The target is a DUF2591 domain-containing protein from Burkholderia.

Target sequence: MQVRDLTGAPLDYRVAVAQGHDAPRADASGCTSIRAAGAAPAPFVPSTSWTDGGPIVERLPFAAFERGRGAWRAVLHRAVPAAGERCTFNQSGPTLRVAAIRTLVASTFGDDVPDLDMPRPR

Starting nanobody, the first template, numbered sequentially along the chain: QVQLQESGGGSVQAGGSLKLSCAASGRTFNLLFMGWFRQAPGQDREFVATIMWNGRAFYADSVKGRFTISRDNAKNTGYLQMNSLKPEDTAVYYCAAVRPGGNWDNDPYDYWGQGTQVTVSS

Predicted structure:
Amino acid sequence: MQVRDLTGAPLDYRVAVAQGHDAPRADASGCTSIRAAGAAPAPFVPSTSWTDGGPIVERLPFAAFERGRGAWRAVLHRAVPAAGERCTFNQSGPTLRVAAIRTLVASTFGDDVPDLDMPRPR
Amino acid sequence: QVQLQESGGGSVQAGGSLKLSCAASGRTFNLLFMGWFRQAPGQDREFVATIMWNGRAFYADSVKGRFTISRDNAKNTGYLQMNSLKPEDTAVYYCAAVRPGGNWDNDPYDYWGQGTQVTVSS
């Protein structure tokens, strides 16, 4: 699946993985993860909630957010550790939050990710 | 916790080839960068190569064109193919990795292997 097409729980899951959360899971009812050592699993919905998405966006070195007609574009610069080089990533989305977290996912996994198996909740 | 184990070191004559492996174990999904460093006796440890999760690779100038870094994310294993080896490549080679979720402006290599010796005789 193209990262530009990720929405909802599949997108939230990939953000949880990119953020290093423990035990990320996604199903038809949503995404959960463990954000800190010893914590219980909790809902994780950065694609639809600024409470979950805002700290991620603030912490990352986004260079620009550009608003176009009906879309946002986020630009992320990343230093390549020890190499003396930088990489630039960008993605679009219907909100600043979605554009930003798609850009995070692309900067981690590339422009494509495996399709996520979405089993029913147990 | 992530543990890294290097293998594939040894002795070879100048012009020869070796392939190093770095097997990651523990909580290893989503290692953002897997890299190689080397240290000769009496010298500072130096960067050799690193590779992002998405397969994008970066090299020190001294090894460009001779070394190829790769990774197999399904096996949590990184590789360094070293061709056209020179006596100056003699060093202990260390695998290292960057976890996601850290400070992207200052992404240190948090995990290190024990090292594997590479000796290139003239």

Every structure and every ranking described here comes from computation, not from an experiment.

## Asparagine in place of Phe58

Putting asparagine in place of Phe58, in CDR2, makes a mutant that ranks lower than the template, which stays as it is. Phe58 packs on the target's Val80, Glu85 and Cys87. Asn58 keeps Val80, touches Ala83 and hydrogen-bonds to Glu85, while the binder's Arg56 gains a hydrogen bond to the backbone of the target's Arg86. The salt bridge from the binder's Arg27 to the target's Asp22 disappears. A likely reason is that a small polar side chain offers this patch too little nonpolar surface, and the new hydrogen bonds do not make up for it.

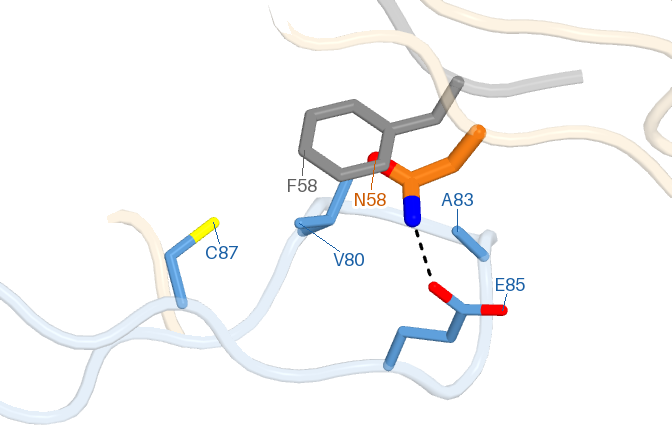
Asparagine (orange) in place of Phe58 (gray), with the target's Val80, Ala83, Glu85 and Cys87 in blue. Each close-up shows one of several predicted models, with close polar atoms joined by dashes; the discussion ignores those that don't recur across predictions.

## Glycine in place of Tyr109

With glycine in place of Tyr109, in CDR3, the modelled interaction gets weaker, and the template is kept. Tyr109 packs on the target's Pro81 and its side chain hydrogen-bonds to that residue's backbone. Gly109 has no side chain to do either, and no steady contact with the target remains. Contact between the binder's Pro100 and the target's Ala18 goes too. The loss of both the ring and its polar group probably accounts for the drop.

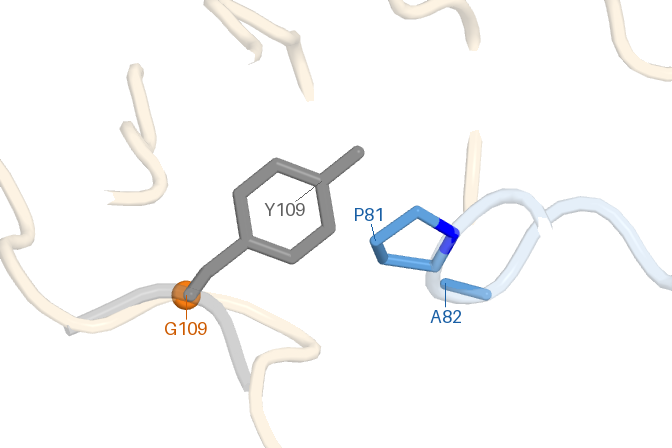
Glycine in place of Tyr109, near the target's Pro81 and Ala82.

## Methionine in place of Asp105

Methionine in place of Asp105, in CDR3, comes out ahead in the prediction, so this mutant becomes the template. Asp105 only grazes the target's Pro61, whereas Met105 rests firmly against it. Elsewhere, the binder's Pro100 now packs on the target's Gly20, and Trp104 forms a backbone-to-backbone hydrogen bond with Ala79. The simplest inference is that a nonpolar side chain suits a proline surface better than a charged one.

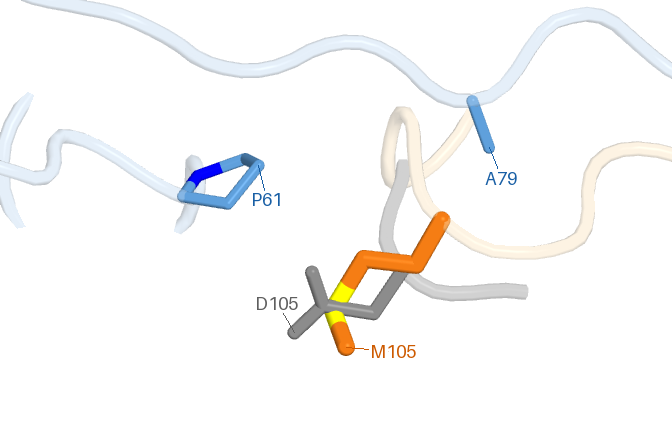
Methionine in place of Asp105, near the target's Pro61 and Ala79.

## Lysine in place of Phe33

Lysine in place of Phe33, in CDR1, is expected to hurt badly; the mutant ranks far below the template, which does not change. Phe33 packs on the target's Arg78, Val80 and Pro81. For Lys33 the model gives no placement reliable enough to read contacts from, so the explanation rests on chemistry alone: a positive charge is probably unwelcome beside Arg78, which carries the same charge, and beside two nonpolar residues.

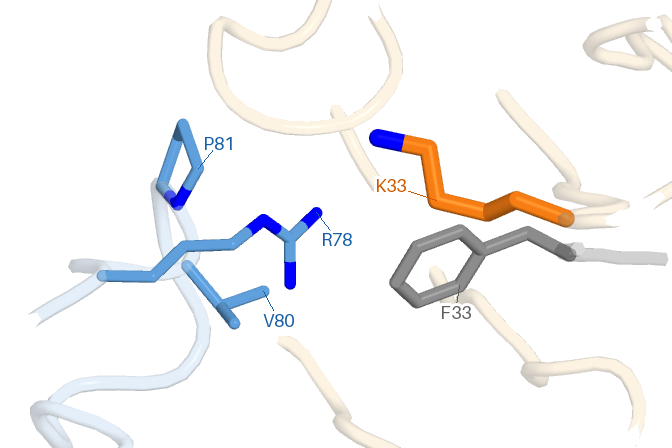
Lysine in place of Phe33, near the target's Arg78, Val80 and Pro81.

## Tyrosine in place of Thr50

Tyrosine in place of Thr50, in CDR2, is far inferior to the template by the score, and the swap is dropped. Thr50 makes only marginal contact with the target's Val80 and Pro81. Tyr50 packs on Pro81, but the whole binder settles differently. The backbone of Gly102 gains a hydrogen bond to the target's Arg78, and Pro108 reaches Val80. In exchange, Phe37 loses Ala82, Phe47 loses Ala83 and Arg56 loses Cys87. The added bulk may be what displaces the binder.

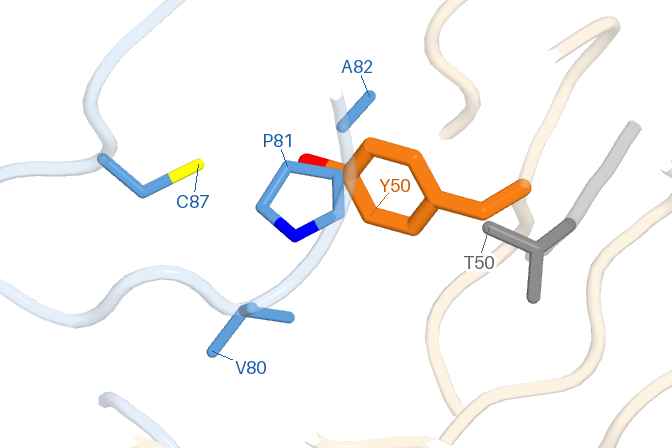
Tyrosine in place of Thr50, near the target's Val80, Pro81, Ala82 and Cys87.

## Leucine in place of Phe29

Leucine in place of Phe29, in CDR1, leaves the predicted ranking about level, and the template is retained. Phe29 packs on the target's Val17; the smaller Leu29 has no lasting contact with the target. Since losing this contact costs almost nothing in the prediction, it probably contributes little.

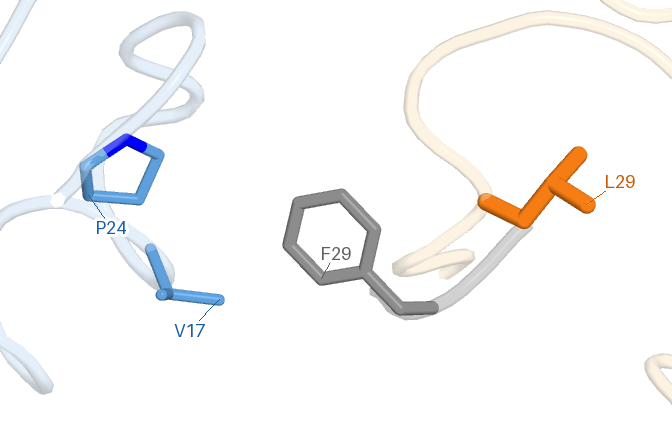
Leucine in place of Phe29, near the target's Val17 and Pro24.

## Phenylalanine in place of Tyr109

Phenylalanine in place of Tyr109 falls behind in the prediction, and the template stands. This swap removes only the hydroxyl group. Phe109 still packs on the target's Pro81, but the hydrogen bond to that residue's backbone is gone, with no other contact change to note. The hydrogen bond therefore seems to matter in its own right, beyond the packing of the ring.

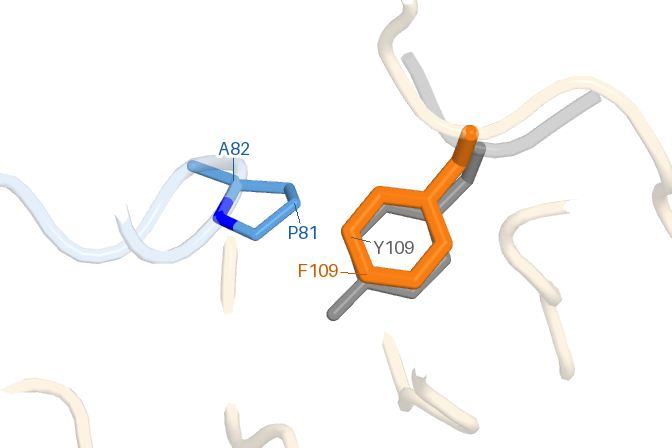
Phenylalanine in place of Tyr109, near the target's Pro81 and Ala82.

## Arginine in place of Pro100

The mutant with arginine in place of Pro100, in CDR3, ranks lower, so the template is unchanged. Pro100 packs on the target's Gly20; Arg100 packs on Ala18 instead, and the backbone hydrogen bond between the binder's Trp104 and the target's Ala79 is lost. One plausible reason is that the long, charged side chain finds only a small nonpolar residue here and no partner for its charge.

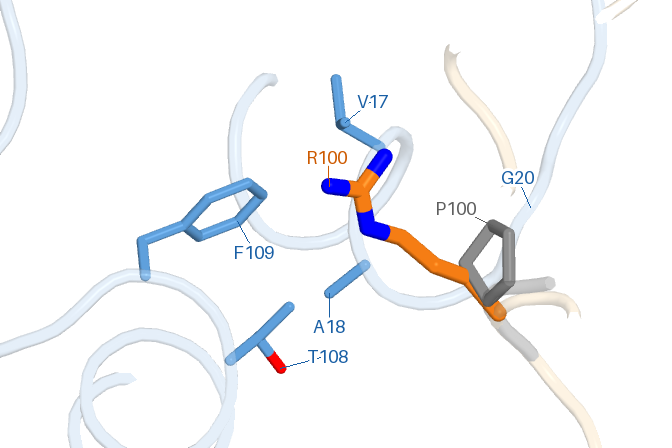
Arginine in place of Pro100, near the target's Val17, Ala18, Gly20, Thr108 and Phe109.

## Threonine in place of Phe58

Threonine in place of Phe58 makes the modelled interaction much weaker, and the template is kept. Phe58's contacts with the target's Val80, Glu85 and Cys87 give way to a single one with Ala82, and the binder shifts on the target. Leu32 picks up Ala18 and Met52 picks up Phe109, but Phe33 loses Val80, Phe37 loses Ala82 and Arg56 loses Cys87. As with asparagine, the side chain is probably too small to fill this site.

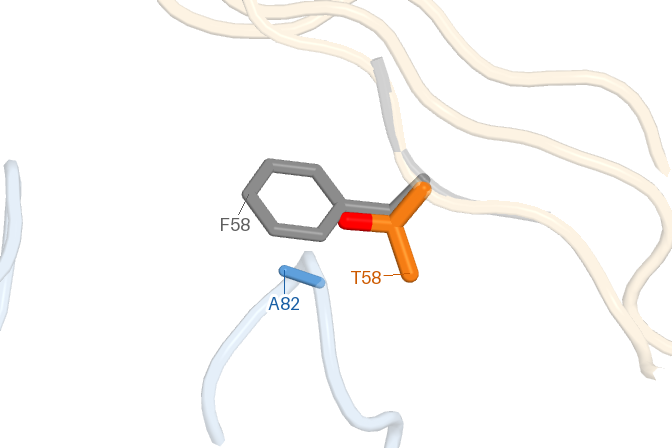
Threonine in place of Phe58, near the target's Ala82, with the old binder laid onto the new pose.

## Asparagine in place of Met52

Asparagine in place of Met52, in CDR2, is expected to hurt a great deal, and the swap goes no further. Met52 packs on the target's Phe89, while Asn52 merely brushes Phe109. The binder moves: Thr50 and Phe58 now pack on Ala82, but Phe33 loses Val80, Phe37 loses Ala82, Arg56 loses Cys87, and the binder's Arg99 comes close to the like-charged Arg59 of the target. A polar side chain is likely a poor match for the aromatic Phe89.

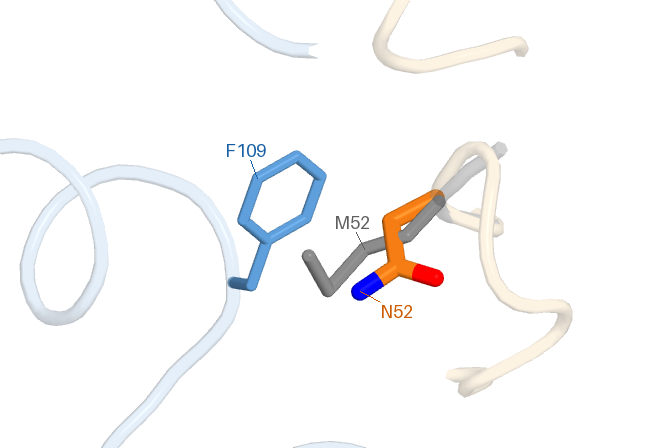
Asparagine in place of Met52, near the target's Phe109, with the old binder laid onto the new pose.

## Tryptophan in place of Phe58

Tryptophan in place of Phe58 is superior by the score, and this mutant becomes the template, with Met105 retained. Trp58 keeps the packing on the target's Val80, Glu85 and Cys87 and adds a hydrogen bond to Glu85. Met52 also gains Ser107 and Thr108, and Trp53 gains Pro114, while Arg56 loses Cys87. The larger aromatic surface probably helps, perhaps along with the hydrogen bond.

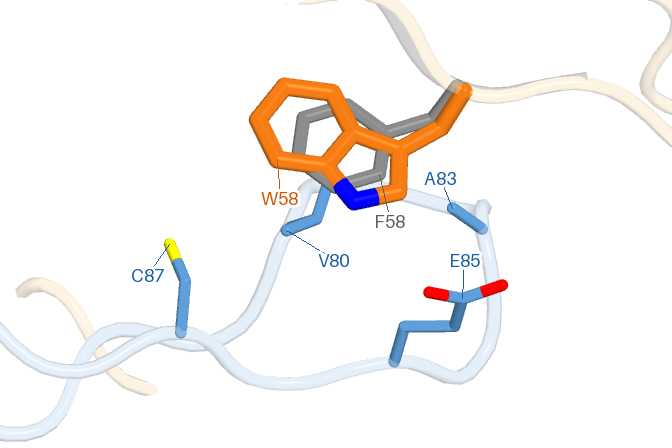
Tryptophan in place of Phe58, near the target's Val80, Ala83, Glu85 and Cys87.

## Asparagine in place of Gly102

Asparagine in place of Gly102, in CDR3, ranks below the template, which stays. Neither residue does much directly: Gly102 skims the target's Leu60, Asn102 skims Arg78. Around them, Pro108 gains Pro81, but Met52 loses Thr108, Pro100 loses Gly20 and Trp104 loses Leu60. The effect looks indirect, and the contacts do not show how it arises.

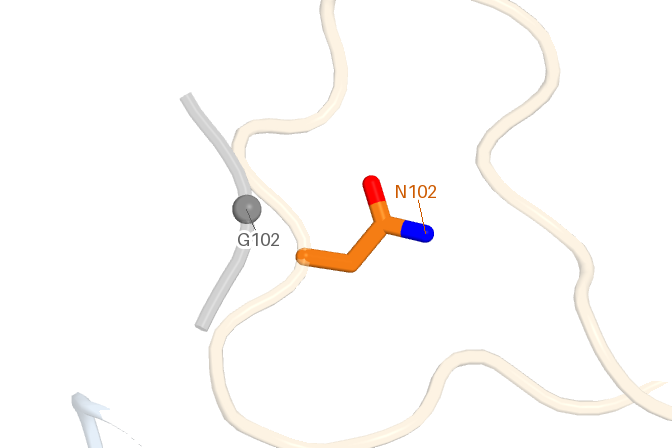
Asparagine in place of Gly102, with no target residue close enough to be drawn.

## Isoleucine in place of Tyr109

With isoleucine in place of Tyr109, the mutant drops far behind in the prediction, and the template remains. Tyr109 now packs on both Pro81 and Ala82 of the target, besides its hydrogen bond to Pro81's backbone. Ile109 scarcely meets Pro81. Trp104 packs on Ser107 but loses its hydrogen bond to it; Asp107 gains Pro81, and Pro100 loses Gly20. Isoleucine is nonpolar, but it has neither the aromatic ring nor the hydroxyl, which probably explains the loss.

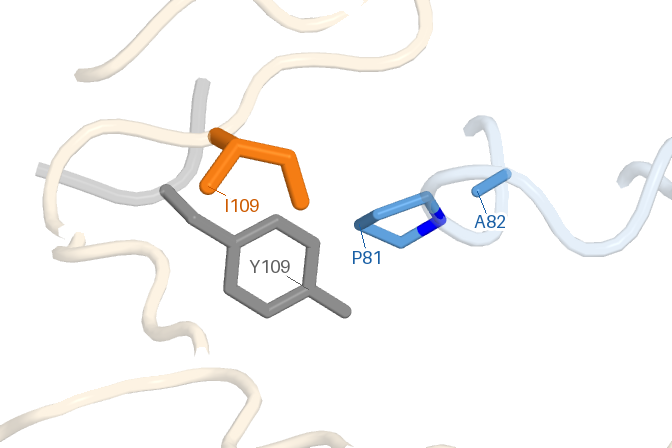
Isoleucine in place of Tyr109, near the target's Pro81 and Ala82.

## Tryptophan in place of Tyr109

Tryptophan in place of Tyr109 is much inferior by the score, and the template holds. Trp109 still packs on the target's Pro81 and Ala82, but the hydrogen bond to Pro81's backbone is missing. Trp53 also loses Pro114, and Trp104 loses its hydrogen bonds with Ala79 and Ser107. Aromatic packing alone evidently does not suffice in the model, and the extra size may add to the harm.

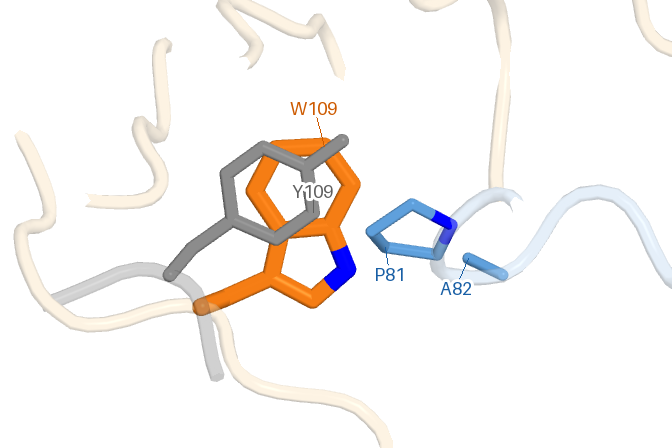
Tryptophan in place of Tyr109, near the target's Pro81 and Ala82.

## Valine in place of Leu32

Valine in place of Leu32, in CDR1, is expected to help, and this mutant becomes the template. Both side chains pack on the target's Thr108. Trp104 gains packing on Ser107, yet Trp58 loses its hydrogen bond to Glu85, Pro100 loses Gly20 and Tyr109 loses Ala82. These contacts do not explain the gain.

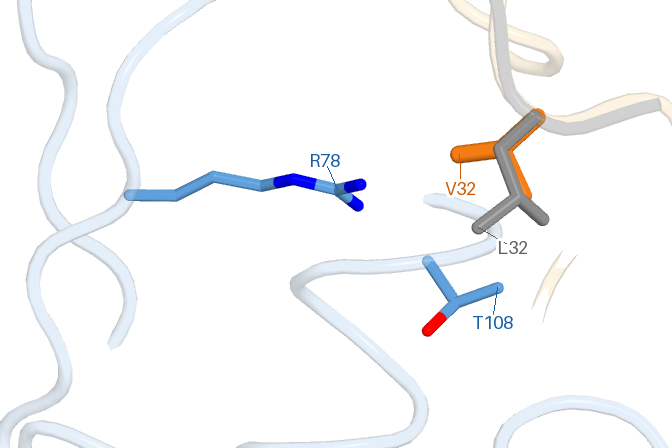
Valine in place of Leu32, near the target's Arg78 and Thr108.

## What this target wants from a binder

The best design overall carries Val32, Trp58 and Met105, and ranks far higher than the starting nanobody.

Final sequence: QVQLQESGGGSVQAGGSLKLSCAASGRTFNLVFMGWFRQAPGQDREFVATIMWNGRAWYADSVKGRFTISRDNAKNTGYLQMNSLKPEDTAVYYCAAVRPGGNWMNDPYDYWGQGTQVTVSS

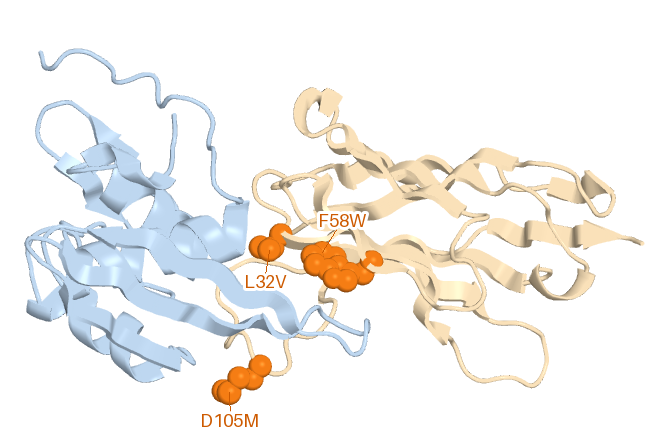
The whole final complex, target pale blue and binder pale orange, with the side chains that differ from the start as orange spheres.

The predictions favor a large aromatic side chain at position 58, against the target's Val80, Glu85 and Cys87: tryptophan ranks above phenylalanine, and small polar residues fall short. The hydrogen bond to Glu85 seems optional, since the final model lacks it. Position 109 favors tyrosine, which both packs on Pro81 and hydrogen-bonds to its backbone; none of the four replacements keeps that bond, and all rank lower.

Nonpolar side chains are also favored at 33, 52 and 105, though each rests on a single swap. Lysine at 33, near Arg78, and asparagine at 52 are best avoided. Proline at 100, glycine at 102 and the small threonine at 50 are better left alone, on equally thin evidence. Valine is preferred at 32 for reasons the contacts leave open, and position 29 appears tolerant. Trp104 makes the broadest contact, from Leu60 to Ser107, but was never varied, so its importance is only inferred.